Designing a minibinder against an antibiotic biosynthesis monooxygenase

The site on this antibiotic biosynthesis monooxygenase from Micrococcaceae poses a mixed chemical problem. Its strands and a helix expose aliphatic and aromatic side chains, with acidic, basic and polar groups close by. A binder has to cover the greasy surface while giving nearby charges either a partner or access to water.

Target sequence: MLRTYLLLRPAPGSLGALVSYYRDNDVIGAAVPYGLQIGELAHPAENANTVAVVSVWPSQEAYQGWLTAPERKSLIAGMMPLLDGGDSISGWTKETDAAIATDFSVLFGDRPISIRIRCEDRTRQRPDIDVPAGANPSDQQDRK

Starting design, a helical minibinder of 73 residues: SEEEEDREGFIRFASKQFRKLKPILTEEQKERIRELLEAARAGEDVNYMEAMKSLFEIIFDALDEDLRRRRRQ

In silico complex, binder last:
């Protein structure tokens, strides 16, 4: 298993817009067809200038496929105006047993993770029509 | 200034995580966090995105080691 980490620095005043961008464009969920197993976005309460995205993948090869995806390139390009200039994105990876991707509560207390995506939630059943992502408040903790 | 806000935000976050996670940190991990805090308090030539990355690497390593320890119980 590969755990990936991404730190983002929002432009001043753009933290809320960056989180909304991830939600509205399904940025983490777009990686599921490439092999993402779980992805979580949260921010530290004491430092609003940092957003963390942690994800779990079956292999480095799967993650490399996502890194080169045209969809990812388009999503990153749309995100750039919400980021604080150069060096506003930093990422790294580590091989791991996978469980820690759900441990953001240790860092942020009992605060809900802003977005959580699991591949099993995306492979259940496709609706014939759009189902609003925010229509069920009880599911917001498991969403992008 | 933006740099001063970054420094203060980093110091607050890192200090809180250090106090909270101290029981599961190794002495080496504690020393690495102290070094990050000392550099931030000194105020010059610190890239706070790199400092946050270093802090997160230490924290997630410690949490992963603690999780492995708890699973063996």
């Amino acid at each position: 298993m590969l755990r990936t980490y991404l730190l983002l620095r929002p432009a001043p005043g753009s933290l809320g817009a960056l989180v909304s961008y991830y939600r509205d464009n399904d940025v983490i969920g777009a990686a599921v067809p490439y092999g993402l197993q779980i992805g979580e976005l949260a921010h530290p309460a004491e430092n609003a200038n940092t957003v963390a995205v942690v994800s779990v993948w079956p292999s480095q090869e799967a993650y490399q496929g996502w890194l080169t995806a045209p969809e990812r390139k388009s999503l990153i390009a749309g995100m750039m105006p919400l980021l604080d200039g150069g060096d506003s994105i930093s990422g790294w990876t580590k091989e791991t047993d996978a469980a820690i991707a759900t441990d953001f509560s240790v860092l942020f207390g009992d605060r809900p993770i802003s977005i959580r995506i699991r591949c099993e939630d995306r492979t259940r059943q496709r609706p014939d029509i759009d189902v609003p992502a925010g229509a069920n408040p009880s599911d917001q903790q498991d969403r992008k | 200034s933006e740099e001063e806000e970054d420094r203060e935000g980093f110091i607050r976050f890192a200090s809180k995580q250090f106090r909270k996670l101290k029981p599961i940190l190794t002495e080496e991990q504690k020393e690495r966090i102290r070094e990050l805090l000392e550099a931030a308090r000194a105020g010059e030539d610190v890239n706070y995105m790199e400092a946050m990355k270093s802090l997160f690497e230490i924290i997630f390593d410690a949490l992963d080691e603690d999780l492995r320890r708890r699973r063996r119980q």

All structures are computed, and every verdict on binding comes from a prediction about the interface, with nothing measured. Each round edits the binder and compares the result with the working design, the best so far.

1. Problem: What does E2Y+K16R+M49H+F56L, spread over helices 1 and 3, do to the starting design? Solution: The modelled interface improves, and this becomes the working design. Binder E2 pairs with target R9 but lies near the like charge of D84. Y2 instead packs against target R9, P12 and N49, with hydrogen bonds to N49 and the P10 backbone. R16 keeps the salt bridge to target E46. H49 still covers target L7, trades I89 for L8 and hydrogen-bonds to S90, while L56 retains only W92 of the phenylalanine's partners. Easing charge repulsion may help, but no edit can take sole credit.

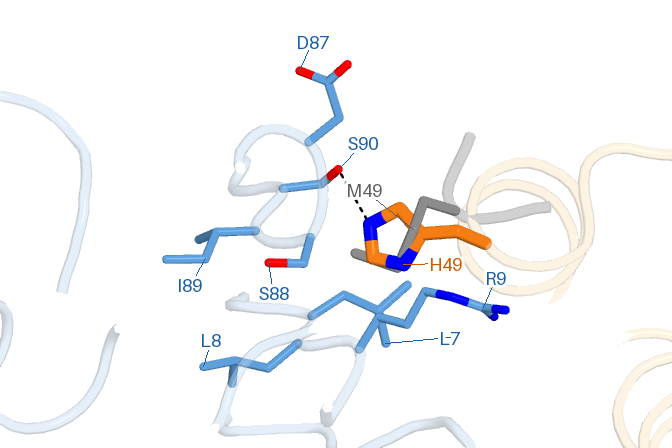
M49H beside target L7, L8 and S90, with the old side chain gray, the new one orange and target residues blue. Only one of the repeated predictions is pictured each time, with dashes for its possible hydrogen bonds; the text counts only contacts that most of the models share.

2. Problem: How does F10I+F60I, replacing a ring in each contacting helix, fare? Solution: It is expected to be a weaker binder. Binder F10 only grazes target N47, and I10 has no steady partner. F60 rests on target Y5 and V54, whereas I60 keeps Y5 and meets K94 and L107 in place of V54. A branched side chain may fill this spot less well than a flat ring.

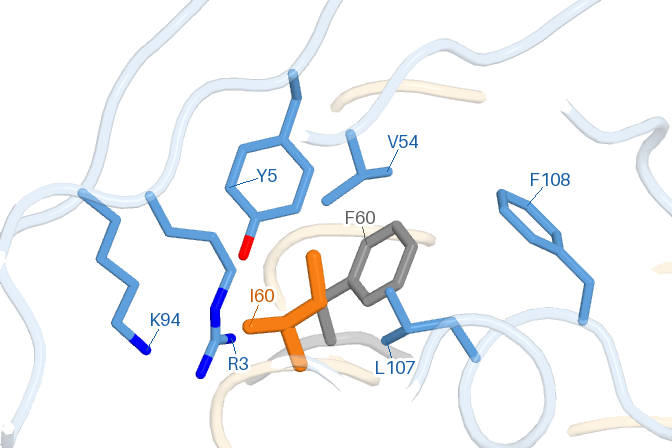
F60I among target Y5, V54, K94 and L107.

3. Problem: What follows from putting larger rings on helix 3 with H49W+L67Y? Solution: The pair is predicted to be deleterious. W49 spreads over target L7, L8, R9 and S90 but loses histidine's hydrogen bond to S90. Y67 adds target A101 to its contact with I100. Elsewhere, binder Y2 loses its bond to the target P10 backbone, so the bulk may disturb the wider fit.

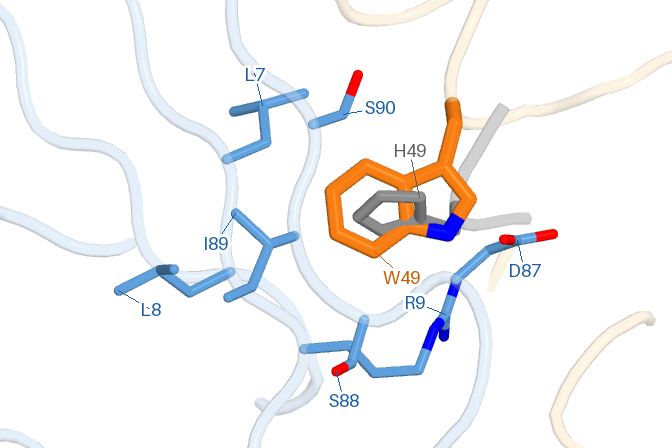
H49W against target L7, L8, R9 and S90.

4. Problem: What is the effect of G9R in helix 1 with D64Y in helix 3? Solution: The modelled interface deteriorates sharply. Binder D64 forms salt bridges with target R3 and K94; Y64 packs against R3 and hydrogen-bonds to T96, but offers no charge. The binder's new arginine merely brushes target N49. The pose shifts, and binder Y2 leaves target R9, P10 and P12. Lost charge pairing or crowding at the former glycine could be responsible.

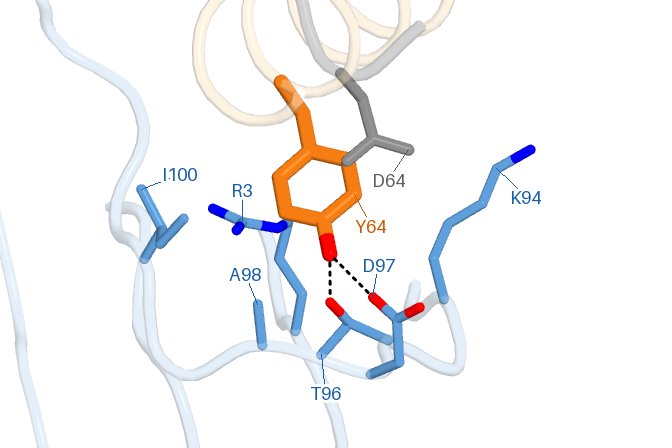
D64Y near target R3, K94 and T96.

5. Problem: How does the design respond when Y2M+H49D replaces two rings? Solution: Weaker binding is predicted. Binder M2 scarcely reaches target N49, giving up the tyrosine's packing and hydrogen bonds. D49 gains a salt bridge to target R9 but leaves L7, L8 and S90. That charge pair apparently cannot make up for the lost coverage at both positions.

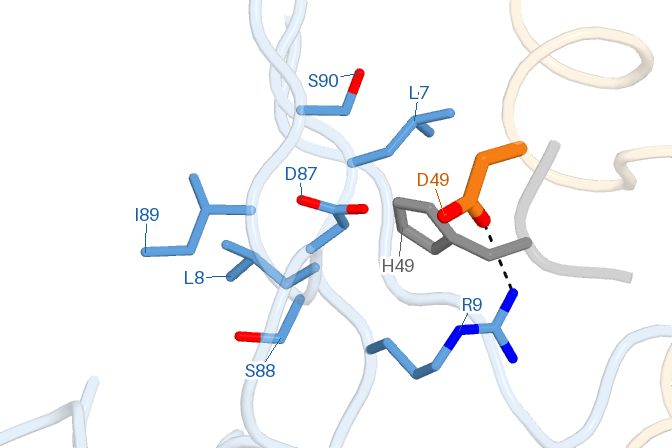
D49 from the H49D edit, with target L7, L8, R9 and S90.

6. Problem: What happens with G9H+F13S in helix 1 and R68T+R71K in helix 3? Solution: This is expected to be a much weaker binder. F13 covers target P44 and E46, while the small S13 only hydrogen-bonds to target N47. H9 hardly meets the target. T68 drops the salt bridge to target D97, and K71 exchanges a bond to the A99 backbone for a salt bridge with D103. The pose moves again, perhaps because the glycine and phenylalanine help seat helix 1.

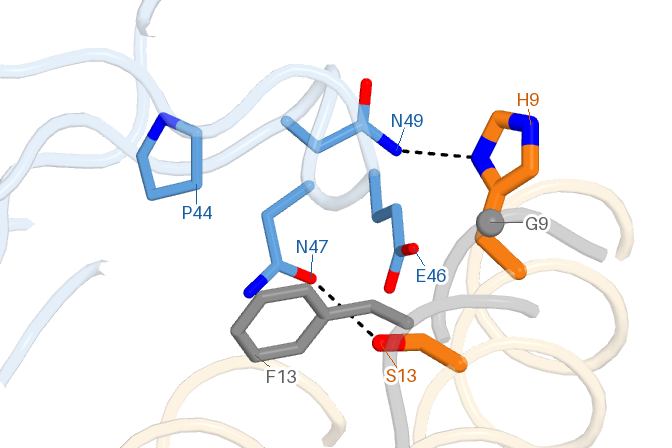
F13S and G9H beside target P44, E46, N47 and N49.

7. Problem: Where does H49F+K53H, a turn apart on helix 3, leave the design? Solution: The change is predicted to be neutral and is not kept. F49 lies across target L7 to R9 and D87 to S90 but cannot hydrogen-bond. H53 now bonds to target S90 and, like the lysine, packs against W92. The two positions may simply be sharing out the same jobs differently.

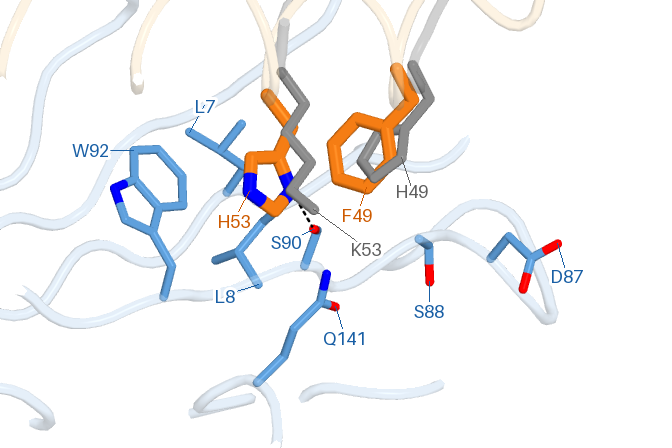
H49F and K53H near target L7, L8, S90 and W92.

8. Problem: What comes of L56F+E57D, which restores a starting residue and shortens its neighbour on helix 3? Solution: The modelled interface deteriorates. F56 reaches target L7, A52 and F108 as well as W92, but D57 barely meets W92, against which E57 packs. Glutamate's extra methylene may matter, or the larger ring may fit poorly despite touching more.

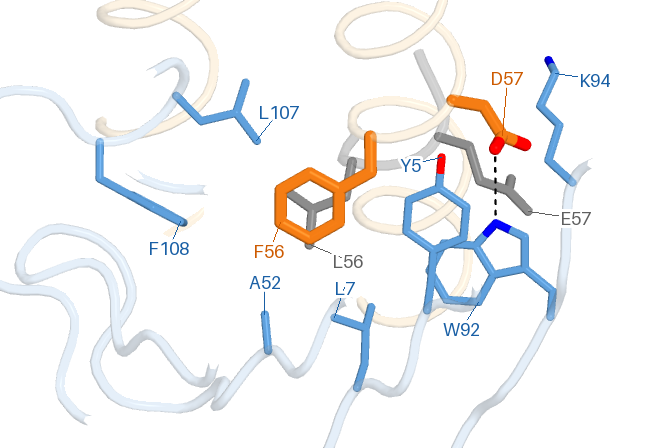
L56F and E57D around target L7, A52, W92 and F108.

9. Problem: How does D6Q in helix 1 fare alongside M52L+K53L+F60Y in helix 3? Solution: The set is predicted to be strongly deleterious. Binder D6 has a salt bridge to target R9 and a hydrogen bond to N49; neutral Q6 holds neither. L52 keeps methionine's partners, L53 moves from target W92 to Y5 and L7, and Y60 extends to target R3, I100, F104 and L107. Losing the aspartate is a plausible cost, as is putting a hydroxyl in greasy surroundings.

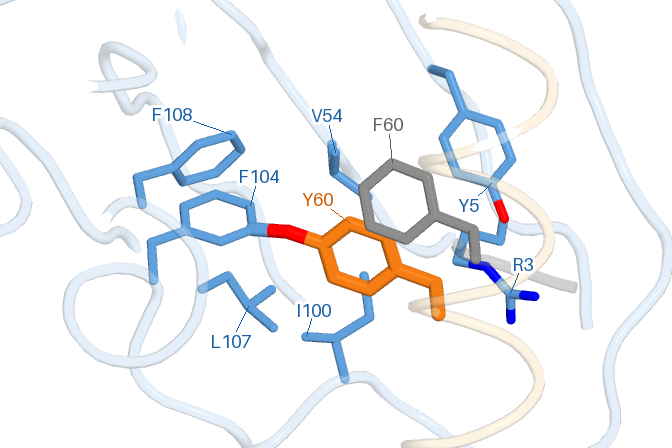
F60Y among target R3, Y5, V54, I100, F104 and L107.

10. Problem: What does adding acids to helix 1 with G9D+K20E do? Solution: A far weaker binder is expected. No reliable pose emerges, so new contacts cannot be read. Binder K20 has no steady partner in the working design, but G9 lies just off target E46 and N47, where aspartate could bring both crowding and repulsion. All the glycine replacements so far accompany large predicted losses, suggesting a shortage of room.

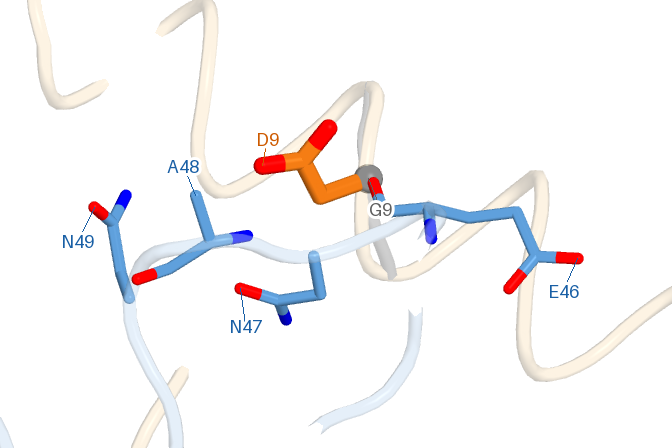
G9D near target E46 and N47, with the variant laid onto the earlier design's pose.

11. Problem: What is the result of R12E+Q17D in helix 1 with D61E+R68K in helix 3? Solution: The modelled interface deteriorates severely, and the binder's placement becomes uncertain. In the working design R12 lies against target E46, Q17 has no steady partner, and D61 and R68 pair with target K94 and D97 respectively. The helix 3 edits preserve charge, so new acids near target E46 are the likelier cause, though untested alone.

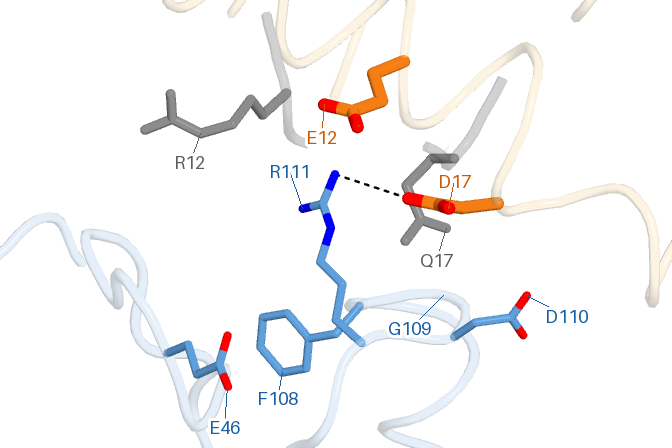
Q17D and R12E with target E46, F108 and D110.

12. Problem: How does Q17N in helix 1 combine with E50R in helix 3? Solution: The pair is predicted to be beneficial and enters the working design. Unlike the glutamine, N17 packs against target L107 and hydrogen-bonds to its backbone. Binder E50 only skims target S90, whereas R50 forms a salt bridge with D87. Binder R16 also gains a bond to the L107 backbone. A shorter amide and a complementary charge both seem suitable, but their shares are unknown.

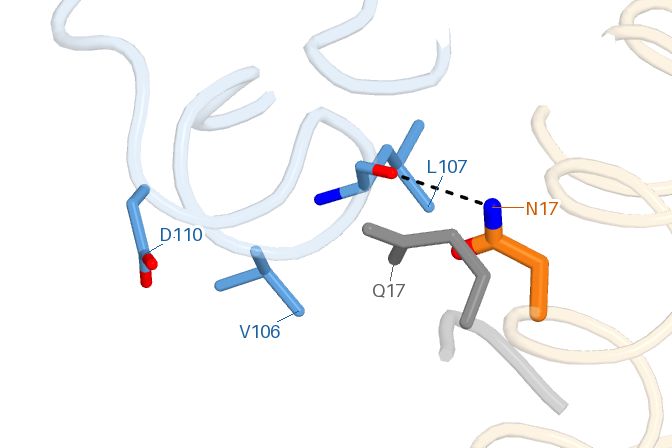
Q17N beside target V106, L107 and D110.

13. Problem: What does D6E in helix 1 do together with M52L+L56V+L63I in helix 3? Solution: Much weaker binding is expected. E6 keeps the salt bridge to target R9 but loses the hydrogen bond to N49. L52 adds target L7 to T50, V56 trades L7 for Y5 while keeping W92, and I63 loses leucine's contact with target L107. These chemically mild edits alter reach and branching, which may spoil a close fit.

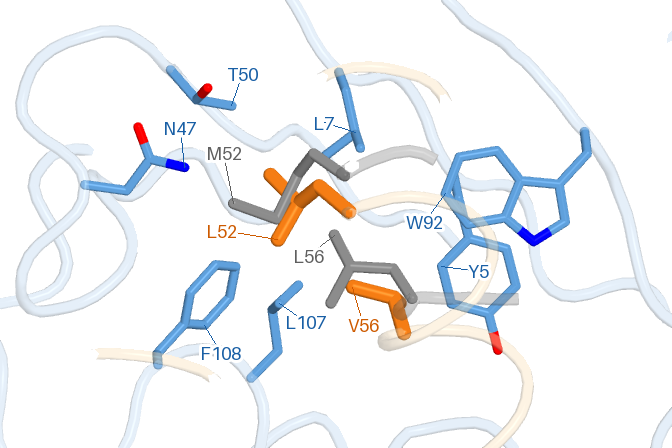
L56V and M52L near target Y5, L7, T50 and W92.

14. Problem: What about L63M+R71I, toward the end of helix 3? Solution: The modelled interface is about as good as before, and the working design stays. M63 packs against target L107 as leucine does, so a flexible chain apparently reaches where isoleucine does not. Binder R71 only brushes target D97, A98 and I100, leaving little to lose when I71 makes no steady contact.

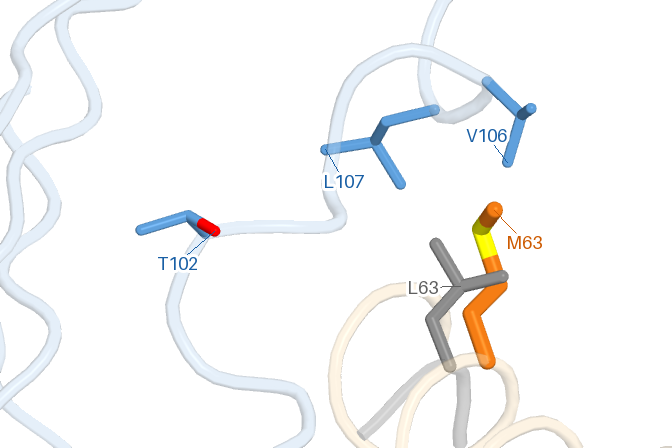
L63M beside target T102, V106 and L107.

15. Problem: How does F60R+R68K on helix 3 fare? Solution: It is predicted to be highly deleterious, with no dependable pose. Binder F60 sits among target Y5, T102, F104 and L107, where an arginine's charge would probably be costly to bury. The edit at 68 also removes an arginine that hydrogen-bonds to the target E95 backbone, and this may contribute.

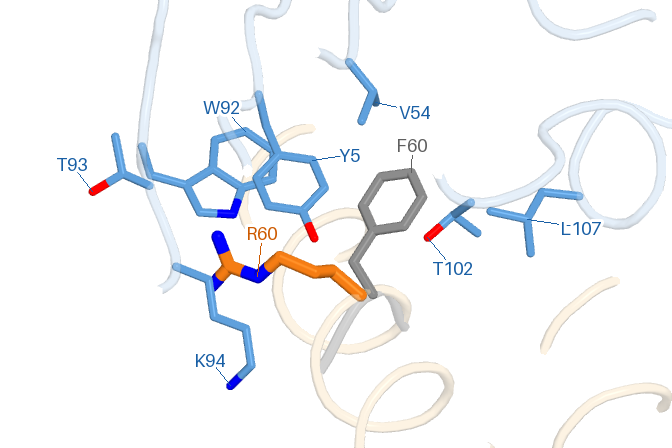
F60R near target Y5, T102 and L107, with the variant laid onto the earlier design's pose.

16. Problem: What follows from Y2F+R71E, at opposite ends of the binder? Solution: Predicted binding is essentially unchanged, and neither edit is kept. F2 still packs against target P12 and N49, though it loses tyrosine's contact with R9 and hydrogen bond to the P10 backbone. E71 has no steady partner where arginine had only a faint one. The ring at binder position 2 seems to matter more than its hydroxyl.

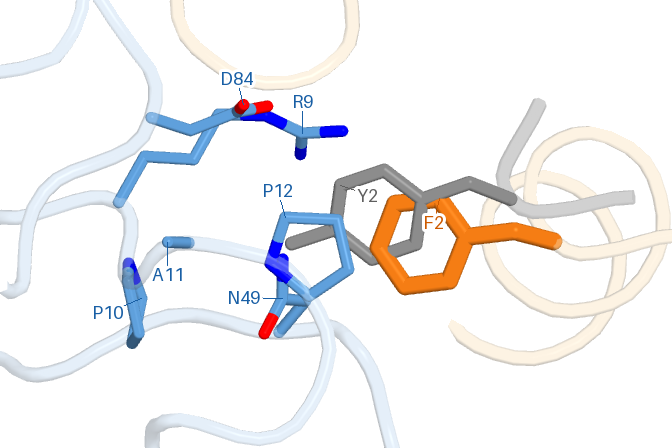
Y2F beside target R9, P10, P12 and N49.

17. Problem: What does K53Q+I59L on helix 3 do? Solution: This is expected to be a stronger binder, and both edits are kept. Q53 packs against target W92 as lysine does, and turns a packing contact with S90 into a hydrogen bond. L59 keeps isoleucine's contact with target L107, which binder L21 now also touches. A neutral amide may suit the serine and indole, and leucine may sit better in the helix, but the effects cannot be separated.

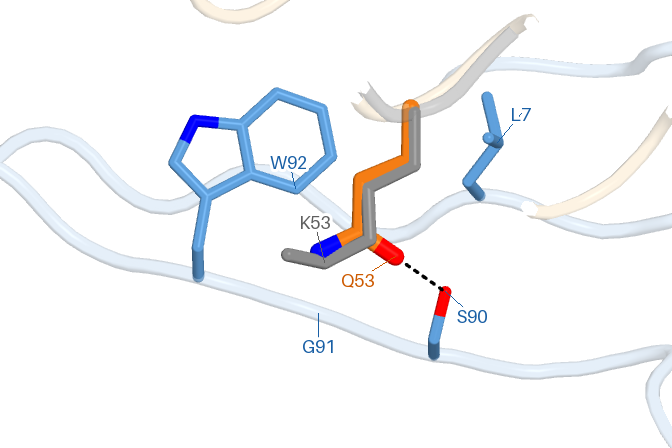
K53Q beside target S90 and W92.

The best design overall carries E2Y+K16R+Q17N+M49H+E50R+K53Q+F56L+I59L. It is expected to be a far stronger binder than the start, and its interface is modelled with confidence.

Final design: SYEEEDREGFIRFASRNFRKLKPILTEEQKERIRELLEAARAGEDVNYHRAMQSLLEILFDALDEDLRRRRRQ

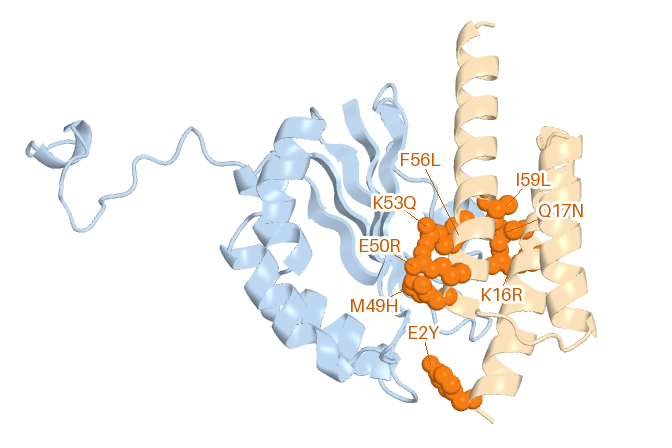
The whole final complex, with the target pale blue, the binder pale orange and the side chains that differ from the start as orange spheres.

What does this target want from a binder? Edits always come in groups here, so preferences at single positions are inferred. On helix 3, the predictions favor a nonpolar centre: F60 against target Y5, F104 and L107, L56 against W92, and leucine at 59 and leucine or methionine at 63 against L107. Beside it they favor a modest ring at 49, long E57 against target W92, and a hydrogen bond to target S90 from position 49 or 53. At the rim they favor matched charges, with binder R50 facing target D87, and binder D61 and D64 facing target K94 and R3. Position 71 tolerates varied chemistry.

On helix 1, the predictions favor an aromatic ring at 2, D6 paired with target R9 and N49, glycine at 9, and F13 over target P44. Arginines at 12 and 16 suit target E46, and the short amide of N17 suits the L107 backbone. They disfavor added bulk at binder position 9, new acids near target E46, and replacement of F60, and they give no reason to choose a larger side chain merely because it touches more of the target.